Designing a minibinder against a peptidase A2 domain-containing protein

The target is a peptidase A2 domain-containing protein from Chloroflexota, and the sequence used here may be just one domain of it. Its binding site consists of a β-strand, the neighbouring strands and loops, and short helical segments, including one near the C-terminus.

Target sequence: MFRGYFKSEGARRAPYLSCNIGFPDAPHLVTASVDLLVDTGAETTILARRVAENIGLDLATLPDGGTSTGIGGTTATRAVRADISVEDYSTTIWARVQESRHPIPSVLGRDFMANFALFIEERTGRVLFLDQTDVDRYGLATLGNP

Starting binder, 87 residues: SSGKNTITFYMRVEVKDKDKKDKDKYKRADLLIKFNIDTKEFKNFIRPEGSNEAIELTDEEYEKLFGVTKEKRLEIRDKFLKKFGLN

A model of the two together, with the target as the first chain:
Amino acid sequence: MFRGYFKSEGARRAPYLSCNIGFPDAPHLVTASVDLLVDTGAETTILARRVAENIGLDLATLPDGGTSTGIGGTTATRAVRADISVEDYSTTIWARVQESRHPIPSVLGRDFMANFALFIEERTGRVLFLDQTDVDRYGLATLGNP
Amino acid sequence: SSGKNTITFYMRVEVKDKDKKDKDKYKRADLLIKFNIDTKEFKNFIRPEGSNEAIELTDEEYEKLFGVTKEKRLEIRDKFLKKFGLN
């Protein structure tokens, strides 16, 4: 089990996970810490344009990622292989980079979240990523196909 | 209104096709459960793999798909919340 946190965004609180992100196809770039909005409505993980530029990604070299619809509307994207790690867990996914410079948060999608059970509780500020050991411990599999 | 009084649970699950159990191809889906602490109501959503849209389930539809009663879901929720101190 590892934990995200709630971050204040003006008058609203939203769940976030701090991840270390590296790029296996651009090994000259150092791994960076990125705060990702936890969004179960997002199919794919999306880096904000500004975040990607600050890391040093050259978007002109990235393949087309298609369009993505989410918080802030529809945007064209570029695709990039990303190594995402939290504590002792790591995975490689095809993330997206937003082409527009509109200031929206980077988003953690179901490409990462599908490996966990997720529990979000705003009142207490809990954002829990539950691995298979946790799922078994709490009998959570019986919610959906025991 | 806001999500302040809402607990969200997300898990990828397998949905059994009970009409084809001998040759069933289990479908994977995303299960999203929203519980309102004040009204004590569930809102349950399922998104089949490859779908852009989540479908809201009634308690009857939920039980039909998963074989899990509302009472059992409340029991699991209460056990889990006791562990993490939502009282």

The binder's first strand pairs with the target strand containing L118 and I120. Its two helices reach the target's C-terminal segment, between Y138 and G144, and the second also meets target F119 and L128. All structures and binding effects described here are predicted by computation rather than measured in a laboratory.

Each mutant is made from, and compared with, the template, meaning the leading design at that point. Mutations are always in the binder.

1. What does L31M do in the second strand, where leucine rests against target L143? Predicted binding is unchanged, and the starting design remains the template. Methionine keeps that contact and also reaches target G144, while binder I33 loses touch with target L143. One nonpolar side chain appears to stand in for another.

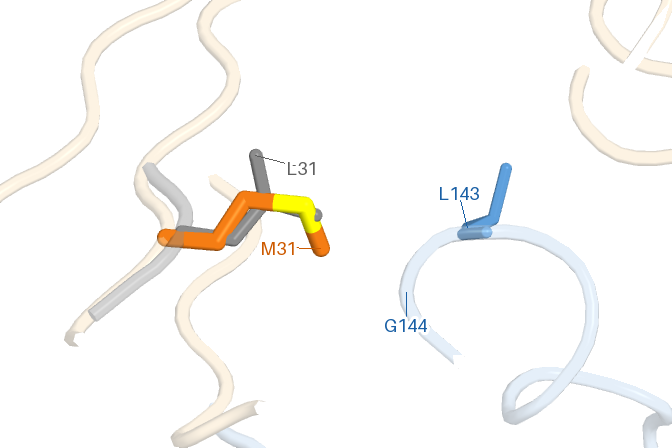
L31M is shown near target L143 and G144, with the old side chain in gray, the new one in orange and target residues in blue. These views use one predicted model apiece and draw its polar contacts as dashes; only those that persist from model to model count as bonds in the text.

2. How does V13S fare, replacing a first-strand valine that touches target G144? It is predicted to be harmless, but offers no advantage and is not kept. Serine forms a hydrogen bond to the backbone of target G144, which may roughly repay the lost nonpolar contact.

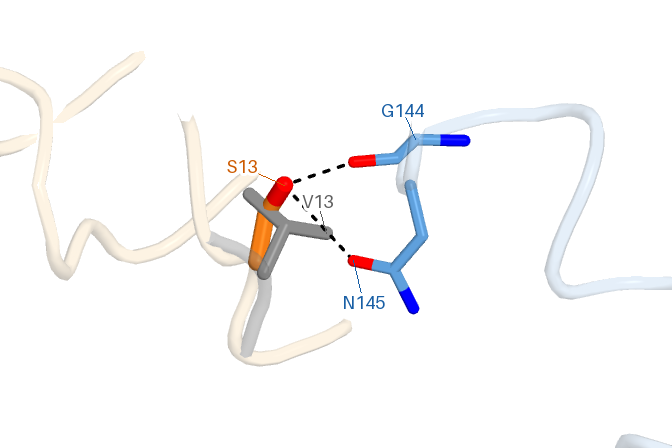
V13S is shown beside target G144 and N145.

3. What happens when M11K puts a charge in the first strand, where methionine meets target A117, L140 and A141? Predicted affinity is about the same, so the template stays. Of those partners, lysine retains only A117. Its long hydrocarbon stem may substitute for part of the methionine.

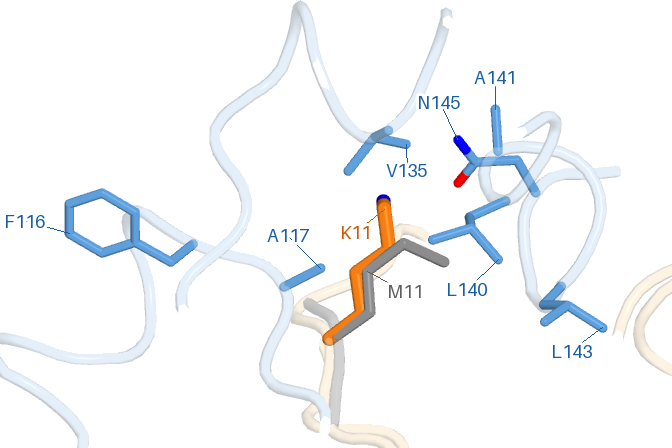
M11K appears among target residues including A117, L140 and A141.

4. What is the effect of I7A, which shortens a first-strand side chain lying against target F119 and E121? This mutation is expected to enhance affinity, and it enters the template. Alanine still touches both residues. Binder I37 gains contact with target E121 and binder Y62 with target L143, although binder I33 loses its contact there. The smaller side chain may let the paired strands settle together more comfortably.

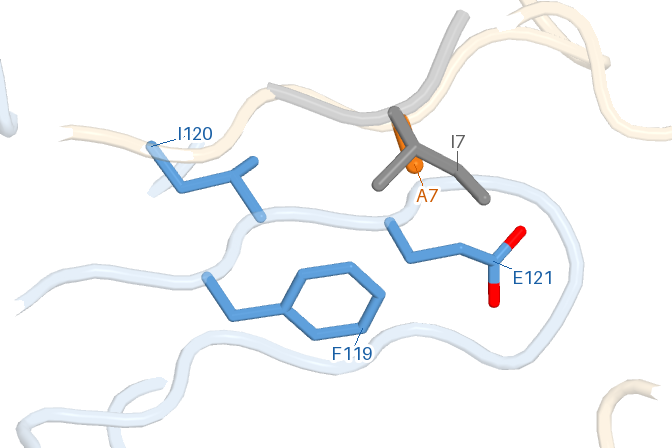
I7A is shown against target F119, I120 and E121.

5. How does Y10W affect the first strand, where tyrosine touches target T40, R110, M113 and L118 and shares a backbone hydrogen bond with L118? Predicted binding holds level, and tyrosine stays. Tryptophan preserves these interactions and adds target A114, while binder L32 loses contact with target T40. The site seems to have room for either ring.

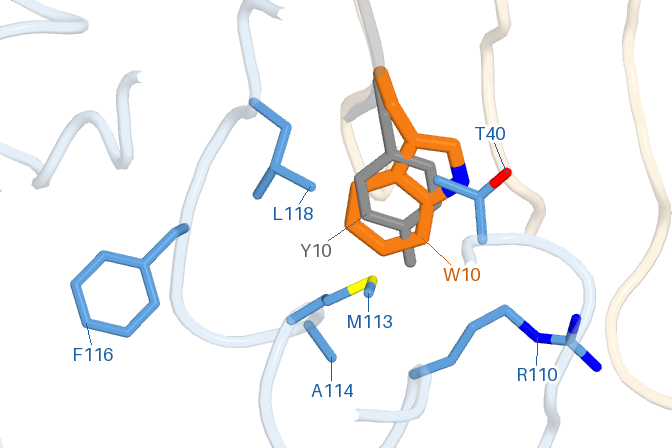
Y10W is surrounded by target residues including T40, R110, M113, A114 and L118.

6. What follows from F84E in the second helix, where phenylalanine lies against target R126, L128 and Y138 and its backbone hydrogen-bonds to R126? Predicted affinity is lower, and the mutant is set aside. Glutamate makes no lasting contact with the target, and nearby binder L86 loses target F119. A charged carboxylate is probably a poor replacement for a ring covering nonpolar surface.

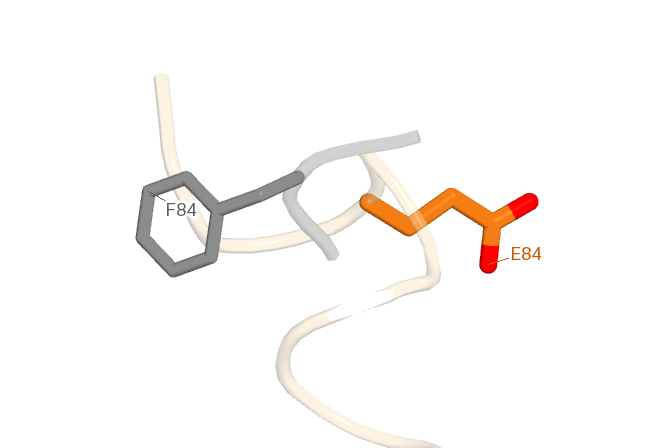
F84E is shown with the old binder laid onto the new pose and no target residue near enough to draw.

7. What does the charge reversal E14K do at a first-strand position whose backbone hydrogen-bonds to that of target N145? It leaves predicted binding unchanged and is not carried forward. Lysine keeps the bond and also touches target P146. Because the bond runs between backbones, the side chain's charge may matter little.

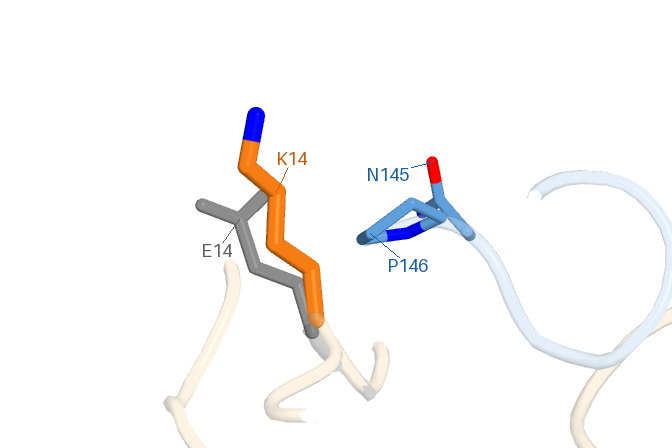
E14K is shown next to target N145 and P146.

8. How does F9L fare, removing a first-strand ring that contacts target A117, L140 and L143? The swap is predicted to be harmless, though the template keeps phenylalanine. Leucine touches target F119 and L140, and binder M11 also reaches that target leucine, while binder L31 and L32 lose contacts. The nonpolar side chains seem able to share out this surface in different ways.

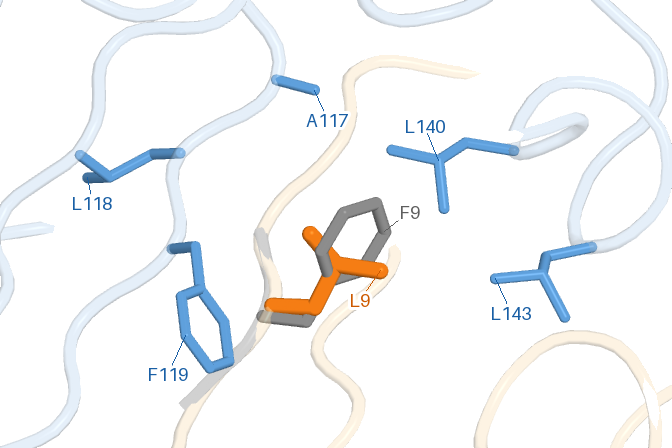
F9L appears with target A117, L118, F119, L140 and L143.

9. What comes of N52K, in a loop where asparagine has no consistent contact with the target? Predicted affinity is much the same, and so the template stands. Lysine only grazes target T69, which suggests that the position is too peripheral to contribute much.

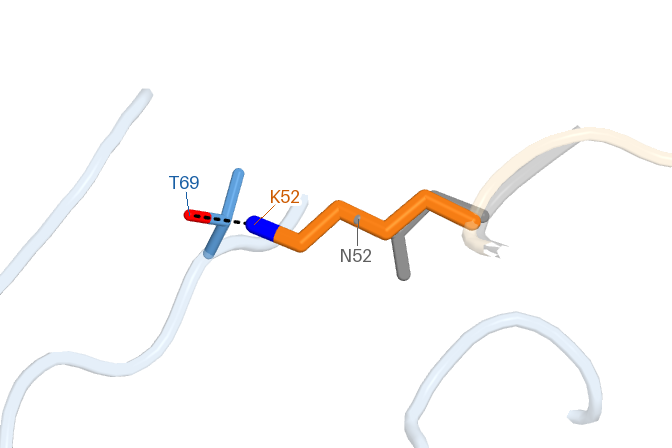
N52K is shown near target T69.

10. What happens when F84Y adds a hydroxyl to the ring that meets target R126, L128 and Y138? The mutation is expected to reduce affinity and is dropped. Tyrosine makes only glancing contact with target R126 and L128, binder I76 loses target T142, and binder K83 comes close to the similarly charged target R137. The hydroxyl may be hard to accommodate without displacing the ring.

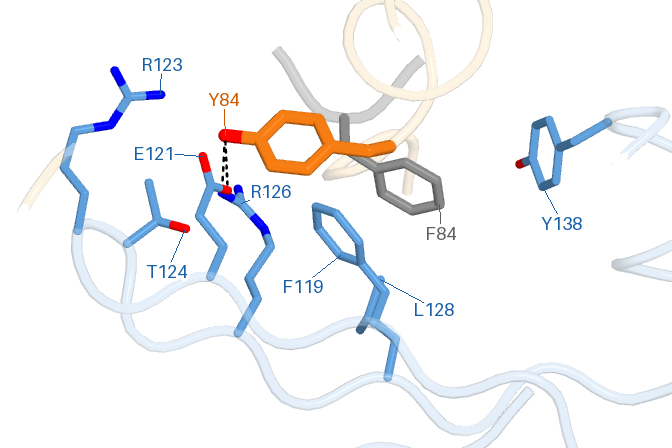
F84Y is shown among target residues including F119, R126, L128 and Y138.

11. How does F84H compare, placing a smaller, more polar ring where phenylalanine touches target R126, L128 and Y138? Predicted binding is reduced, so phenylalanine stays. Histidine merely brushes target R126 and L128, and binder L31 and Y62 no longer rest against target L143. Together with glutamate and tyrosine, it suggests that this spot prefers a wholly nonpolar side chain of phenylalanine's shape.

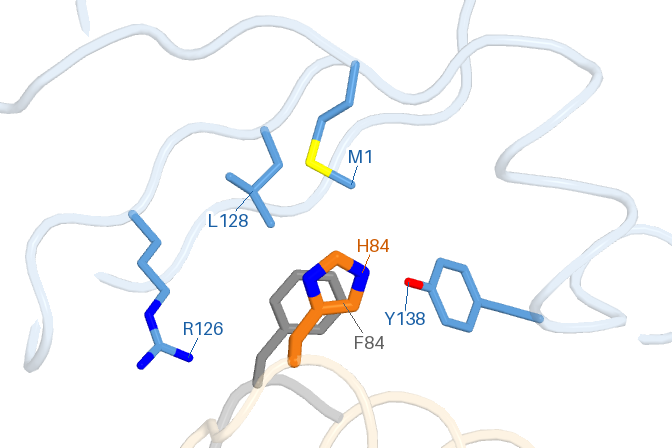
F84H appears with target M1, R126, L128 and Y138.

12. What does K83E do, reversing the charge of a second-helix residue that leans on target Y138? Predicted binding is improved, and the template now carries I7A+K83E. Glutamate still touches target Y138. Farther away, binder T6 gains a backbone hydrogen bond with target E122, and the nonpolar contacts rearrange, bringing binder F9 to target F119 and binder M11 to target L143. The extended strand pairing may contribute, and a negative charge may suit the neighbourhood of target R137, although no salt bridge to it appears.

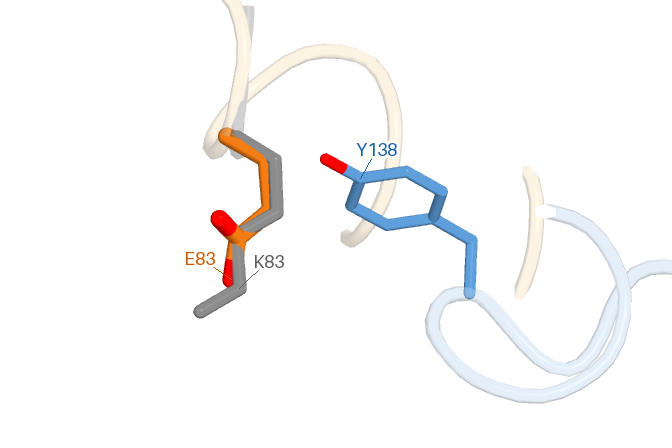
K83E is shown beside target Y138.

13. What is the effect of M11Q, now that this methionine touches target A117 and L143? It is predicted to be harmful and is not kept. Glutamine only skims target A117, V135, L140 and G144, and the backbone bonds from binder K4 and T6 to target R123 and E122 disappear. Its amide may suit this nonpolar patch less well than the longer hydrocarbon stem of lysine, though M11K is made on a different template.

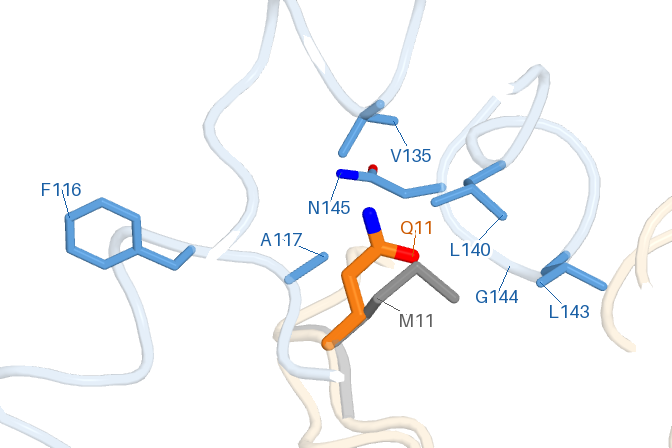
M11Q appears among target residues including A117, V135, L140, L143 and G144.

14. How does F35Y fare in the second strand, where phenylalanine just brushes target F119? Predicted affinity is lower, leaving the template as it is. Tyrosine has no persistent target contact, binder F9 and M11 change partners, and the bond between binder T6 and target E122 is lost. So faint an original contact hardly explains the result, but the hydroxyl may disturb the binder's own packing.

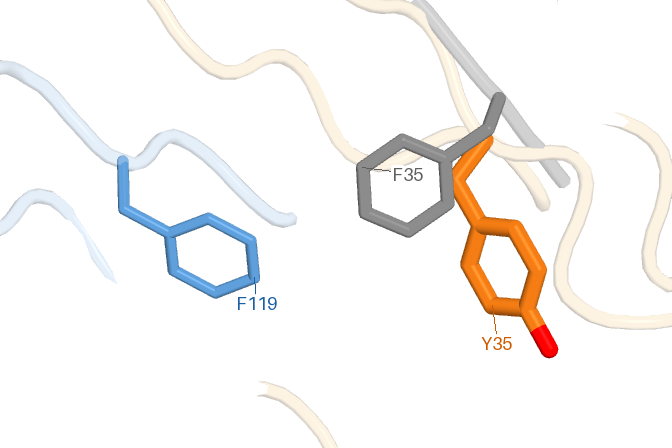
F35Y is shown near target F119.

15. What happens when L32F enlarges a second-strand side chain that touches target T40? Predicted binding is unchanged, and leucine is retained. Phenylalanine meets the same threonine and nothing new, so the added bulk apparently goes unused.

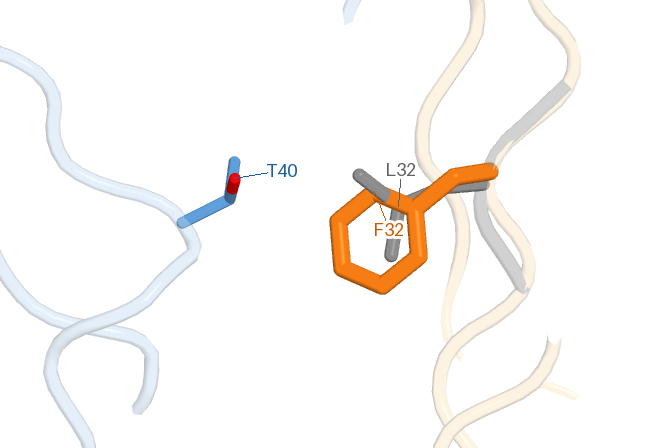
L32F is shown beside target T40.

16. What does I76M do in the second helix, where isoleucine sits against target T142 and L143? The change is expected to reduce affinity, and isoleucine stays. Methionine touches target G139 instead, and binder K4 and T6 lose their backbone bonds to the target. The compact, branched isoleucine probably fits this target helix better than a long, flexible chain.

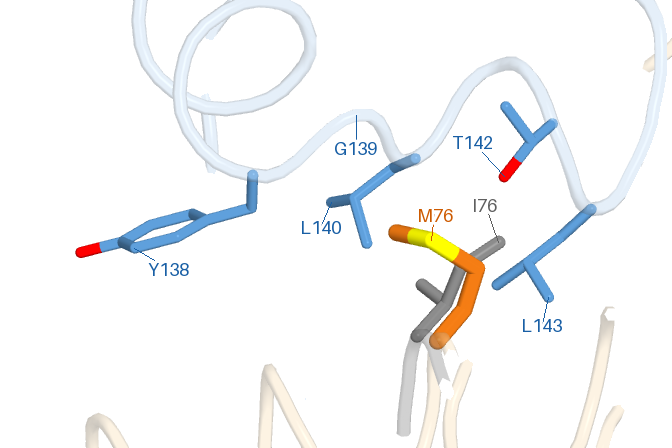
I76M appears with target Y138, G139, L140, T142 and L143.

17. How does M11F fare, putting a ring where methionine contacts target A117 and L143? Predicted affinity stays about level, and the mutation is not adopted. Phenylalanine keeps both partners and adds target G144, while binder Y10, D30 and L32 give up some contact. As with lysine and glutamine, the result fits a position that depends more on sufficient nonpolar surface than on one exact shape.

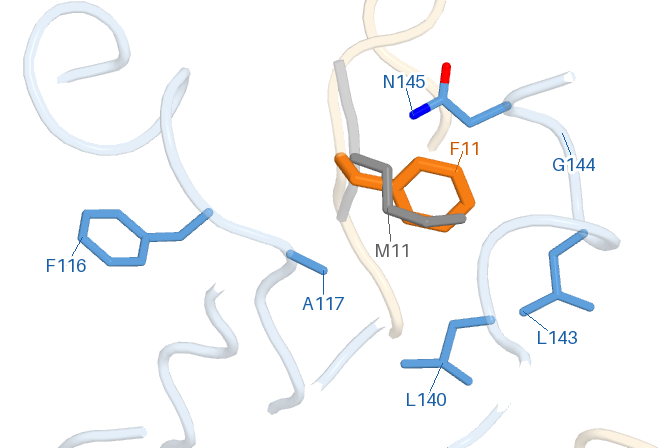
M11F is shown among target residues including A117, L143 and G144.

The best design overall is I7A+K83E. Its predicted affinity is higher than that of the starting binder, and its interface is modelled with confidence.

Final binder: SSGKNTATFYMRVEVKDKDKKDKDKYKRADLLIKFNIDTKEFKNFIRPEGSNEAIELTDEEYEKLFGVTKEKRLEIRDKFLKEFGLN

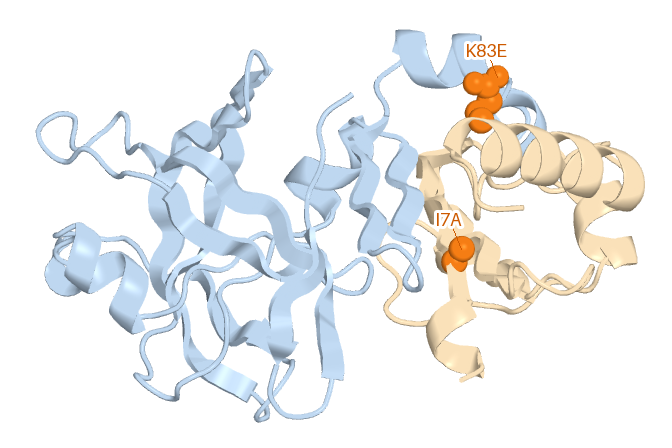
The final complex has the target in pale blue and the binder in pale orange, with the side chains changed by I7A+K83E as orange spheres.

Against this target, the predictions favor a binder strand that pairs along the target backbone, with binder K4, T6, T8 and Y10 bonded to target R123, E122, I120 and L118, respectively. On that strand they favor a small alanine over isoleucine at position 7. They accept phenylalanine or leucine at 9 and tyrosine or tryptophan at 10. Position 11 appears to need ample nonpolar surface, supplied by methionine, phenylalanine or, in the starting design, the stem of lysine.

The binder's second helix carries much of the remaining interface. Here the predictions favor isoleucine at 76 against target T142 and L143, glutamate over lysine at 83, and phenylalanine at 84 against target R126, L128 and Y138. Binder F80 covers target F119, L130, Y138 and L140, though no mutant tests it.

The predictions argue against glutamate, tyrosine or histidine at binder position 84, glutamine at 11, tyrosine at 35 and methionine at 76. The mutations tried at binder positions 13, 14, 31, 32 and 52 leave predicted binding about the same, so those positions appear to allow some freedom.